# Mutating a nanobody against a DUF2835 domain

An arginine on a β-strand lay at the center of the site, within reach of more than one nanobody loop and close to other basic side chains. It belonged to the target, a DUF2835 domain-containing protein from Gammaproteobacteria. All structures and outcomes described here came from comparing computed models, and none was measured.

Target sequence: MQKMRFSLSISTEQYQAYYQGAAKFVRVQTEDGRTLKFPASELQKYVSHEGIQGRFEIIFDDQHKLVRLDRL

Starting nanobody: DVQLVESGGGSVQAGGSLRLSCAASGRSISNMLMAWFRQAPGKEREFVVAIDVRIGATSYADSVKGRFTISVDNAKDTVYLQMNSLKPEDTAVYYCAAVDDTERIIGNYDYWGLGTQVTVSS

Computed backbone of the complex, before any changes:
């Protein structure tokens, strides 16, 4: 199990453009210095009037399959 | 192949502002993840801010939140870092980095500039 943390800010306007099919993946910089790509659909449950804002933890298994994405 | 050239560094008094530019050539930045890193003498290189240019998603290091803003001019393939309320602790060489490899789930930046010096005097 690999755990990585990152902060992310997407405005409501930017997320609405994404929702209409602009992108399937989000790419971020992790706190430990790596780049990370994951399905943007994992963020839908965190959408608010402020867009998507927060610090997140993502967990992959040893085969790099997504296990979970949580807001911290 | 992508080449990154930083500019806009210099010296400024604490509390001042600077704007850094990172001009990309070789390919459009419109689908890239781009970032700024910095390295102070005797310290490890540290993350400052990243932006997924396609969707506008940003991540800021806690030490710069509220003071630094990343922005993009897609027409010029250029990323900017507006640095406000500068502190002596912000003194470092600032590096621009980029990656566009969509097949790697976990990776590193593939392209790096040579850096631009920022010096903040107290």
């Amino acid at each position: 199990m690999q755990k990585m943390r990152f902060s992310l800010s997407i405005s409501t306007e930017q997320y609405q453009a994404y929702y209409q099919g602009a992108a399937k993946f989000v790419r971020v910089q992790t706190e430990d210095g790596r780049t990370l790509k994951f399905p943007a659909s994992e963020l839908q449950k965190y959408v608010s009037h402020e867009g998507i804002q927060g610090r997140f933890e993502i967990i992959f298994d040893d085969q790099h399959k997504l296990v979970r994405l949580d807001r911290l | 192949d992508v080449q990154l050239v930083e500019s806009g560094g210099g010296s400024v008094q604490a509390g001042g502002s600077l704007r850094l530019s990172c001009a990309a050539s070789g390919r459009s930045i419109s689908n890239m993840l781009m970032a700024w890193f910095r390295q102070a003498p005797g310290k490890e290189r540290e993350f400052v801010v990243a932006i997924d240019v396609r969707i506008g998603a940003t991540s800021y290091a806690d030490s710069v939140k509220g003071r630094f803003t990343i922005s993009v001019d897609n027409a010029k393939d250029t990323v900017y870092l507006q640095m406000n309320s500068l502190k002596p602790e912000d003194t470092a060489v600032y590096y621009c980095a980029a990656v566009d490899d969509t097949e790697r789930i976990i990776g590193n930046y593939d392209y790096w500039g040579l850096g631009t010096q920022v010096t903040v005097s107290s």

Numbering runs sequentially along each chain and follows no antibody scheme. Residues belong to the nanobody unless marked as the target's. In the starting model, CDR1 and CDR2 met at the central arginine, target R27. CDR2 also paired its backbone with target S9, while CDR3 ran along the strand carrying target T35 and K37. Each variant was made from, and compared with, the best design so far, called the incumbent.

## 1. G107K/Y109R

G107K/Y109R was strongly disfavored by the calculation. G107 had paired its backbone with target T35, and Y109 had rested against target Q29 and T35, hydrogen bonding to the former. The variant could not be placed reliably. Two new positive charges near target R34 may have been repelled, although losing the glycine or the aromatic ring could also explain the result.

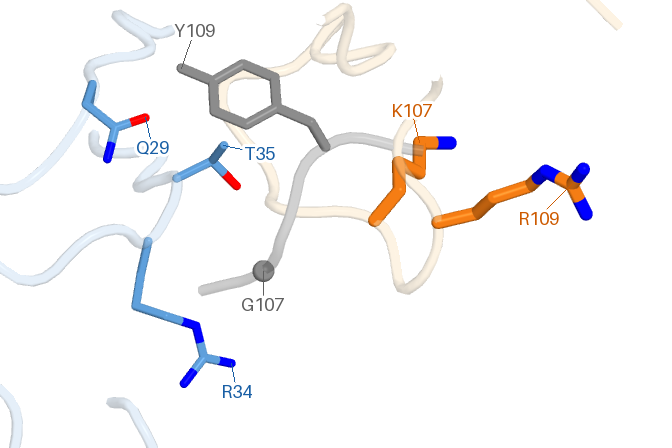
G107K/Y109R is overlaid on the incumbent's pose, with old side chains in gray, new ones in orange and target Q29, R34 and T35 in blue. Dashes in these pictures mark polar contacts in a single prediction; the text counts only contacts that most of the models share.

## 2. D52S/G56L

D52S/G56L was expected to hurt severely. D52 had hydrogen bonded to the backbone of target R27, whereas G56 only grazed target S9 and Q14. No dependable complex emerged, so it remained conjecture whether serine was too short to keep the bond or leucine too large for the glycine's place.

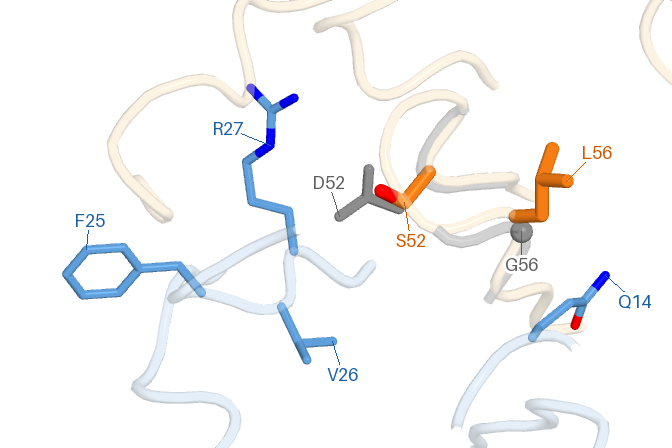
D52S/G56L is superimposed on the incumbent's pose beside target Q14, F25, V26 and R27.

## 3. M32W/G107Y

The calculation heavily disfavored M32W/G107Y. M32 had made only glancing contact with target R27, while G107 lay directly against the target strand at T35. The binding mode again became uncertain. This second setback involving G107 suggested that the strand pairing left little room for a side chain, though neither variant changed the glycine alone.

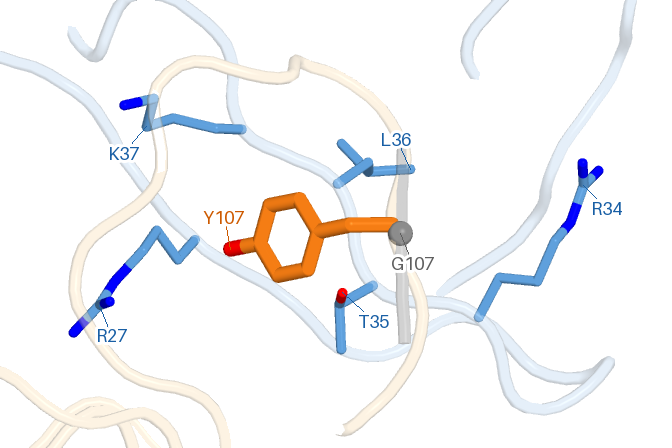
G107Y is shown with target R27 and the stretch from R34 to K37.

## 4. L33V/D101V

A large loss was expected from L33V/D101V. L33 had spanned target R27, V28 and T35, and D101 had sat at the fringe of target R27. With no trustworthy model of the variant, the cause could only be inferred: valine shortened a central packing side chain at one position and removed a complementary charge at the other.

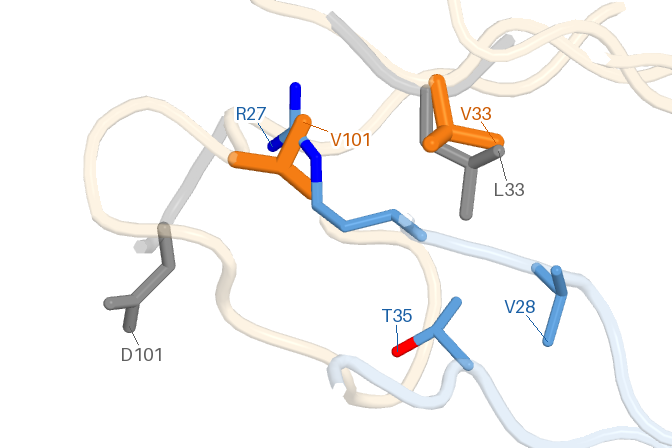
L33V/D101V is laid over the incumbent's pose near target R27, V28 and T35.

## 5. D52E/V99D

D52E/V99D was neither favored nor disfavored, and it was not retained. E52 exchanged the hydrogen bond to the backbone of target R27 for a salt bridge with its side chain. D99, replacing a marginally engaged valine, hydrogen bonded to target R27 and T35, and I55 gained packing on target I10 and Y15. These gains may have been offset by the lost bond and the cost of burying a carboxylate.

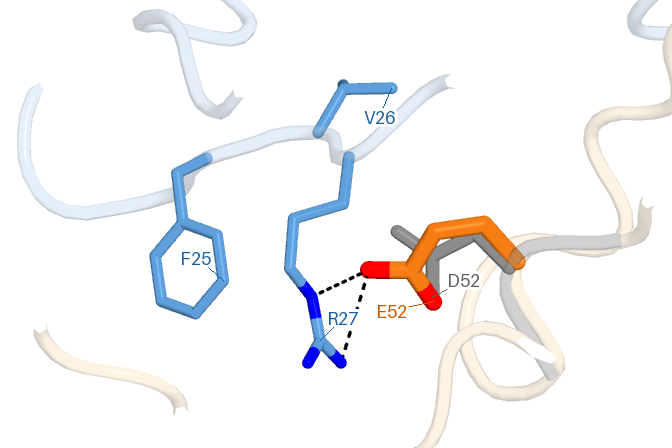
D52E appears beside target F25, V26 and R27.

## 6. A57I/N108H

A57I/N108H was expected to hurt. Isoleucine packed against target I10 as alanine had, and H108 settled on target R34, which asparagine had only brushed. Although D101 gained a salt bridge to target R27, D52 lost its bond to that residue's backbone and L33 lost contact with target V28. The added bulk may have nudged these neighbors out of position.

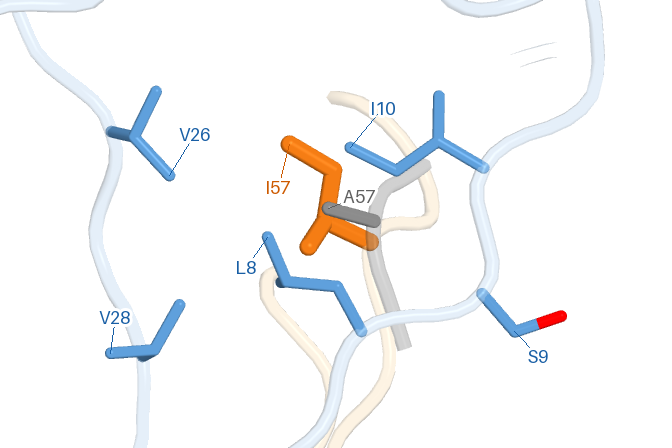
A57I is drawn among target L8, S9, I10, V26 and V28.

## 7. I55M/V99Y

I55M/V99Y was disfavored by a wide margin. I55 had leaned on target V26, and V99 had been just within reach of target R27 and T35. The prediction gave no reliable arrangement for the variant. A plausible cause was that tyrosine overfilled a space that had accommodated valine and aspartate, but the methionine could not be excluded.

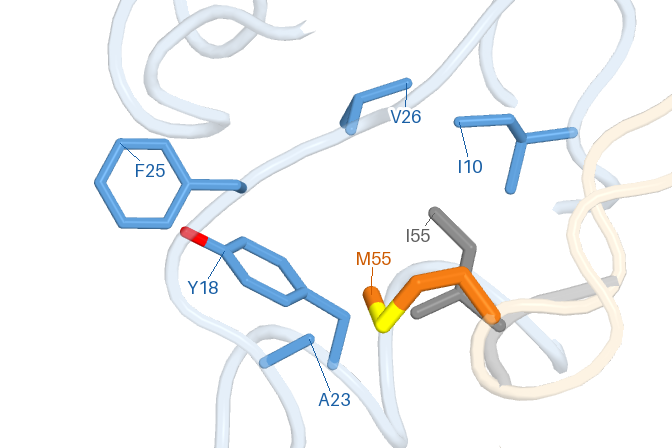
I55M is overlaid on the incumbent's pose with target I10, Y18, A23, F25 and V26.

## 8. R54G/I105W

The calculation favored R54G/I105W, which replaced the starting design as the incumbent. R54 had touched target A23 but held its positive charge close to target R27, and glycine removed that pairing of like charges. W105 kept the backbone bond to target K37 and the contact with target F60, while its broad ring also covered target F25, K37 and P39. Elsewhere, D101 formed a salt bridge with target R27, I55 reached target I10 and V99 met target T35. Relief of repulsion and wider packing could both have contributed.

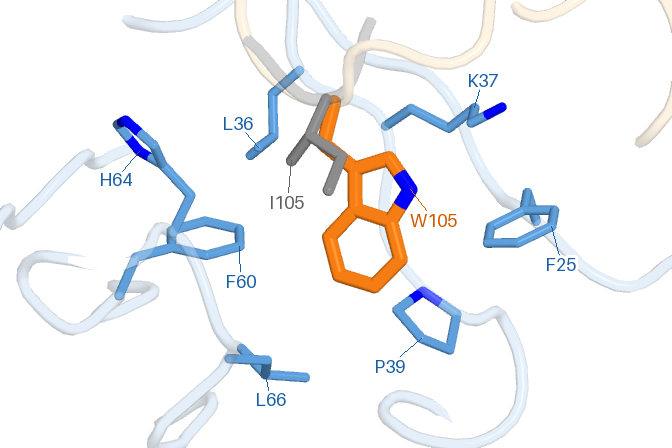
I105W is shown amid target residues including F25, K37, P39 and F60.

## 9. L33A/W105L

L33A/W105L was expected to make little difference, and the incumbent stood. A33 still touched target R27 but no longer reached target V28 or T35. L105 kept the backbone bond and packing at target K37 while giving up the ring's other contacts. New bonds from the backbones of T102 and R104 to target R27 may have compensated, although N31 and D52 lost contacts there. Tryptophan thus appeared dispensable in this setting.

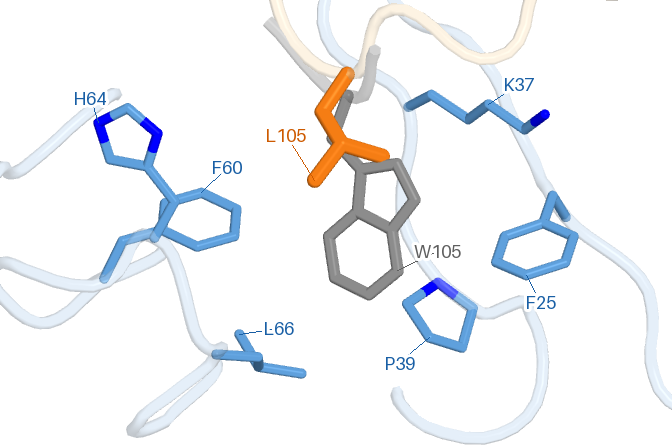
W105L is drawn with target residues including F25, K37, P39 and F60.

## 10. G54R/W105L

G54R/W105L was expected to hurt greatly. L105 made the same contacts as in the preceding variant, while the restored arginine returned to target A23 and again brought its charge near target R27. D52 and D101 lost packing on target R27, and I55 withdrew from target I10. Because leucine had been tolerated alongside L33A, the comparison pointed to R54 as the likelier liability.

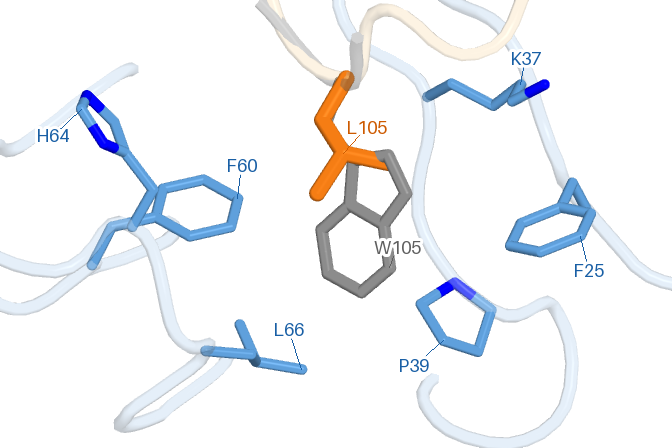
W105L appears near target F25, K37, P39, F60, H64 and L66.

## 11. T102D/N108D

T102D/N108D was expected to help, and both mutations joined R54G/I105W in a new incumbent. D102 preserved threonine's backbone hydrogen bond to target K37 and added both a backbone bond and a salt bridge to target R27. D108 likewise preserved a bond to target T35 while forming a salt bridge with target R34. R104 and G107 gained backbone bonds to target R27 and R34, respectively, and W105 reached target F38, although N31 and D52 gave up contacts with target R27. Each aspartate seemed to supply a complementary charge with little change in size, but their separate contributions were unresolved.

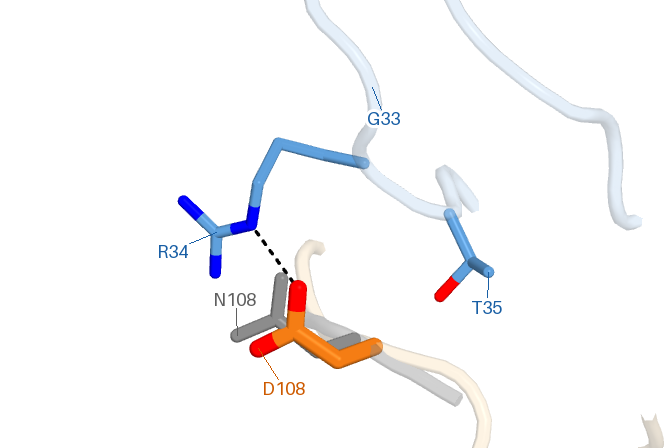
N108D is shown next to target G33, R34 and T35.

## 12. R104W/D108S

The calculation strongly disfavored R104W/D108S. W104 lay against target H64 and no longer made the backbone bond to target R27. S108 retained the bond to target T35 but, being neutral, could not form the salt bridge with target R34. D102 also let go of target R27. Renewed contacts from N31 and D52 apparently did not make up for the loosening of CDR3 from both target arginines.

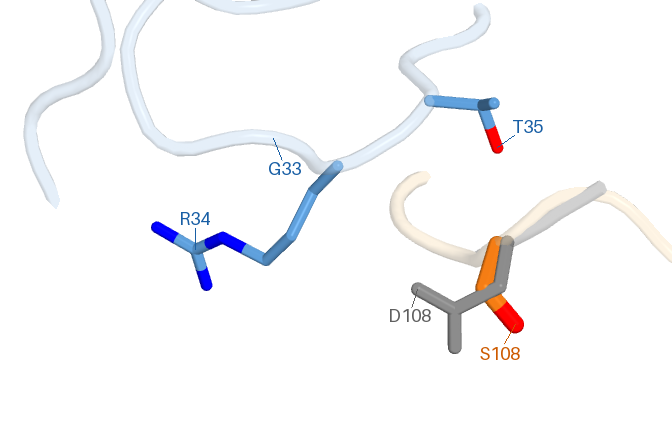
D108S is drawn alongside target G33, R34 and T35.

## 13. D52Q/T58L

D52Q/T58L was disfavored relative to the incumbent. L58 maintained the main-chain pairing with target S9, a type of bond that does not involve the side chain. Q52 touched target R27 without hydrogen bonding to its backbone, and D101 lost its salt bridge to the same residue. W105 and D108 also lost contacts with target F38 and T35, respectively. The pattern hinted that the longer, neutral glutamine fitted less well, though leucine may have carried its own cost.

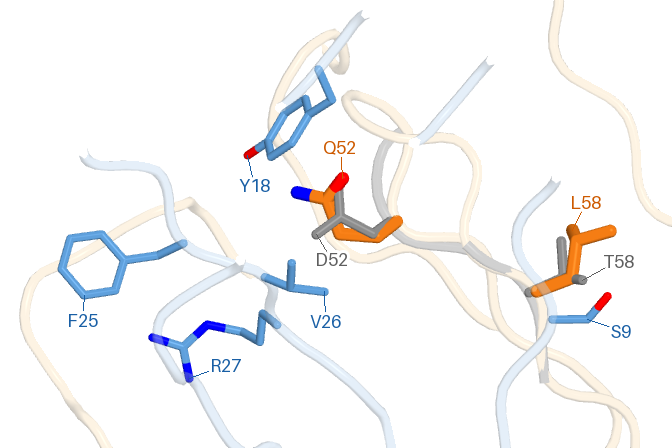
D52Q/T58L appears with target S9, Y18, F25, V26 and R27.

## 14. D52E/D102E

D52E/D102E, which lengthened two acidic side chains, was expected to hurt. E52 rested on target R27 without aspartate's hydrogen bond, and E102 kept only its backbone bond to target K37. D101 lost its salt bridges to target R27 and K37, and D108 its bond to target T35. Since the charge was unchanged, geometry was the probable cause. D52E had been neutral alongside V99D in the starting design, so the loss could not simply be assigned to it.

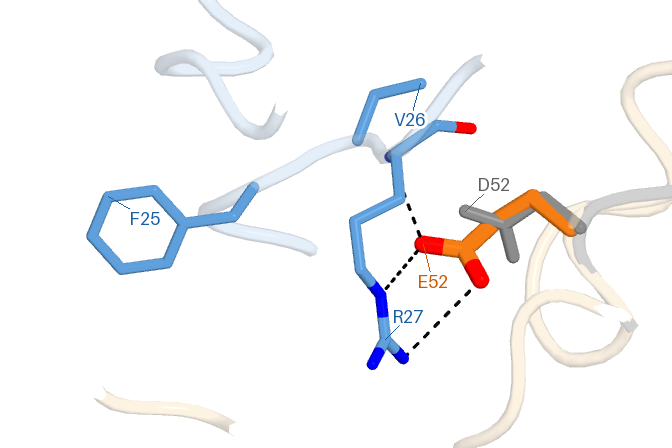
D52E is shown against target F25, V26 and R27.

## 15. S59V/D102H

S59V/D102H was sharply disfavored by the calculation. Valine still touched target S7 but lacked the hydroxyl with which serine had bonded to its backbone. H102 retained the backbone bond to target K37 and lost both links to target R27, from which R104 also disengaged. N31 and D52 regained contacts with that arginine, but these presumably counted for less than the polar interactions removed from two loops.

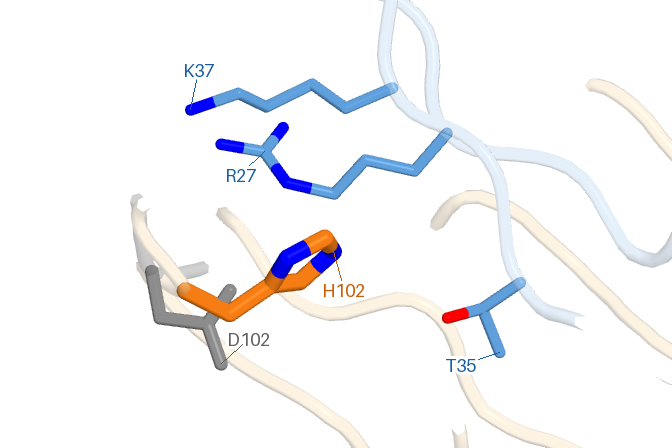
D102H is drawn near target R27, T35 and K37.

## 16. I55F/D102T

The calculation disfavored I55F/D102T. I55 had occupied a hydrophobic patch formed by target I10, Y15, Y18 and V26, and phenylalanine exchanged target Y15 for A40. Restoring T102 removed that position's links to target R27, along with the bond from R104, while N31 and D52 re-engaged the arginine. Every replacement of D102 had now accompanied a loss, which supported a role for aspartate, although each came with a second mutation.

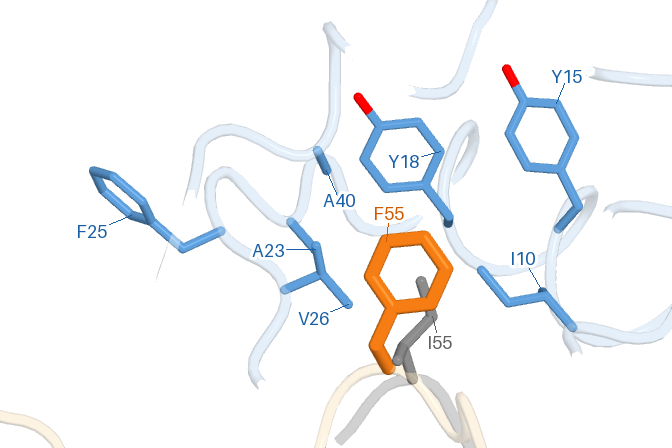
I55F appears among target residues including I10, Y15, Y18, V26 and A40.

## 17. A57Y/I106L

A57Y/I106L was expected to hurt badly. L106 contacted target M4 and R34 just as isoleucine had. Y57 extended beyond target I10 to target L8, V26, R27 and V28, and hydrogen bonded to the arginine's backbone. However, I55 lost target V26, and S59 lost its bond to target S7. As with A57I, a larger residue seemed to displace its neighbors, so a more extensive set of contacts did not mean a better predicted fit.

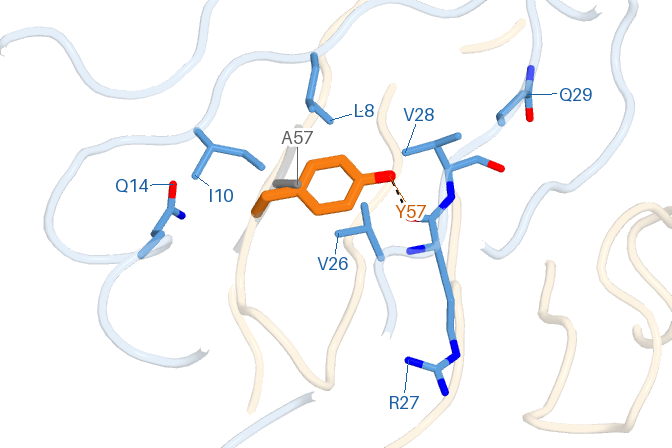
A57Y is shown with target L8, I10, Q14 and the stretch from V26 to Q29.

## The final design and the target's preferences

The best design overall was variant 11, which carried R54G/T102D/I105W/N108D. The calculation strongly favored it over the starting nanobody, and its interface was predicted with confidence.

Final nanobody: DVQLVESGGGSVQAGGSLRLSCAASGRSISNMLMAWFRQAPGKEREFVVAIDVGIGATSYADSVKGRFTISVDNAKDTVYLQMNSLKPEDTAVYYCAAVDDDERWIGDYDYWGLGTQVTVSS

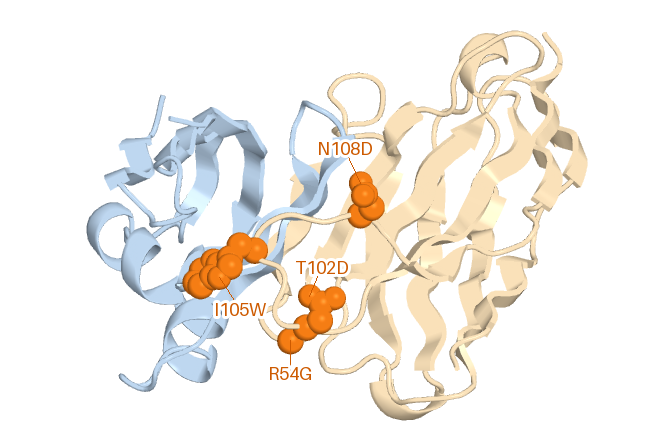
The whole final complex is shown with the target in pale blue, the nanobody in pale orange and the side chains changed by R54G/T102D/I105W/N108D as orange spheres.

Because mutations were always paired, preferences at single positions remained inferences. Above all, the predictions favored short acidic side chains facing the target's basic residues: D101 at target R27 and K37, D102 at target R27, and D108 at target R34. These sat within a frame of main-chain pairing, from T58 to target S9, W105 to target K37 and G107 to target T35. The small polar side chains of D52 and S59 added bonds to the target backbone.

Around this polar core, the favored design placed I55 in the patch around target I10 and V26, and a large hydrophobic residue at position 105, where tryptophan covered target F25 and P39 but leucine could be tolerated. L33, F47, I106 and Y109 supplied further packing. The predictions argued against a positive charge at position 54, bulky side chains at positions 57 and 107, and lengthening or neutralizing D102. They also disfavored variants that surrendered the charge of D108 or the hydroxyl of S59.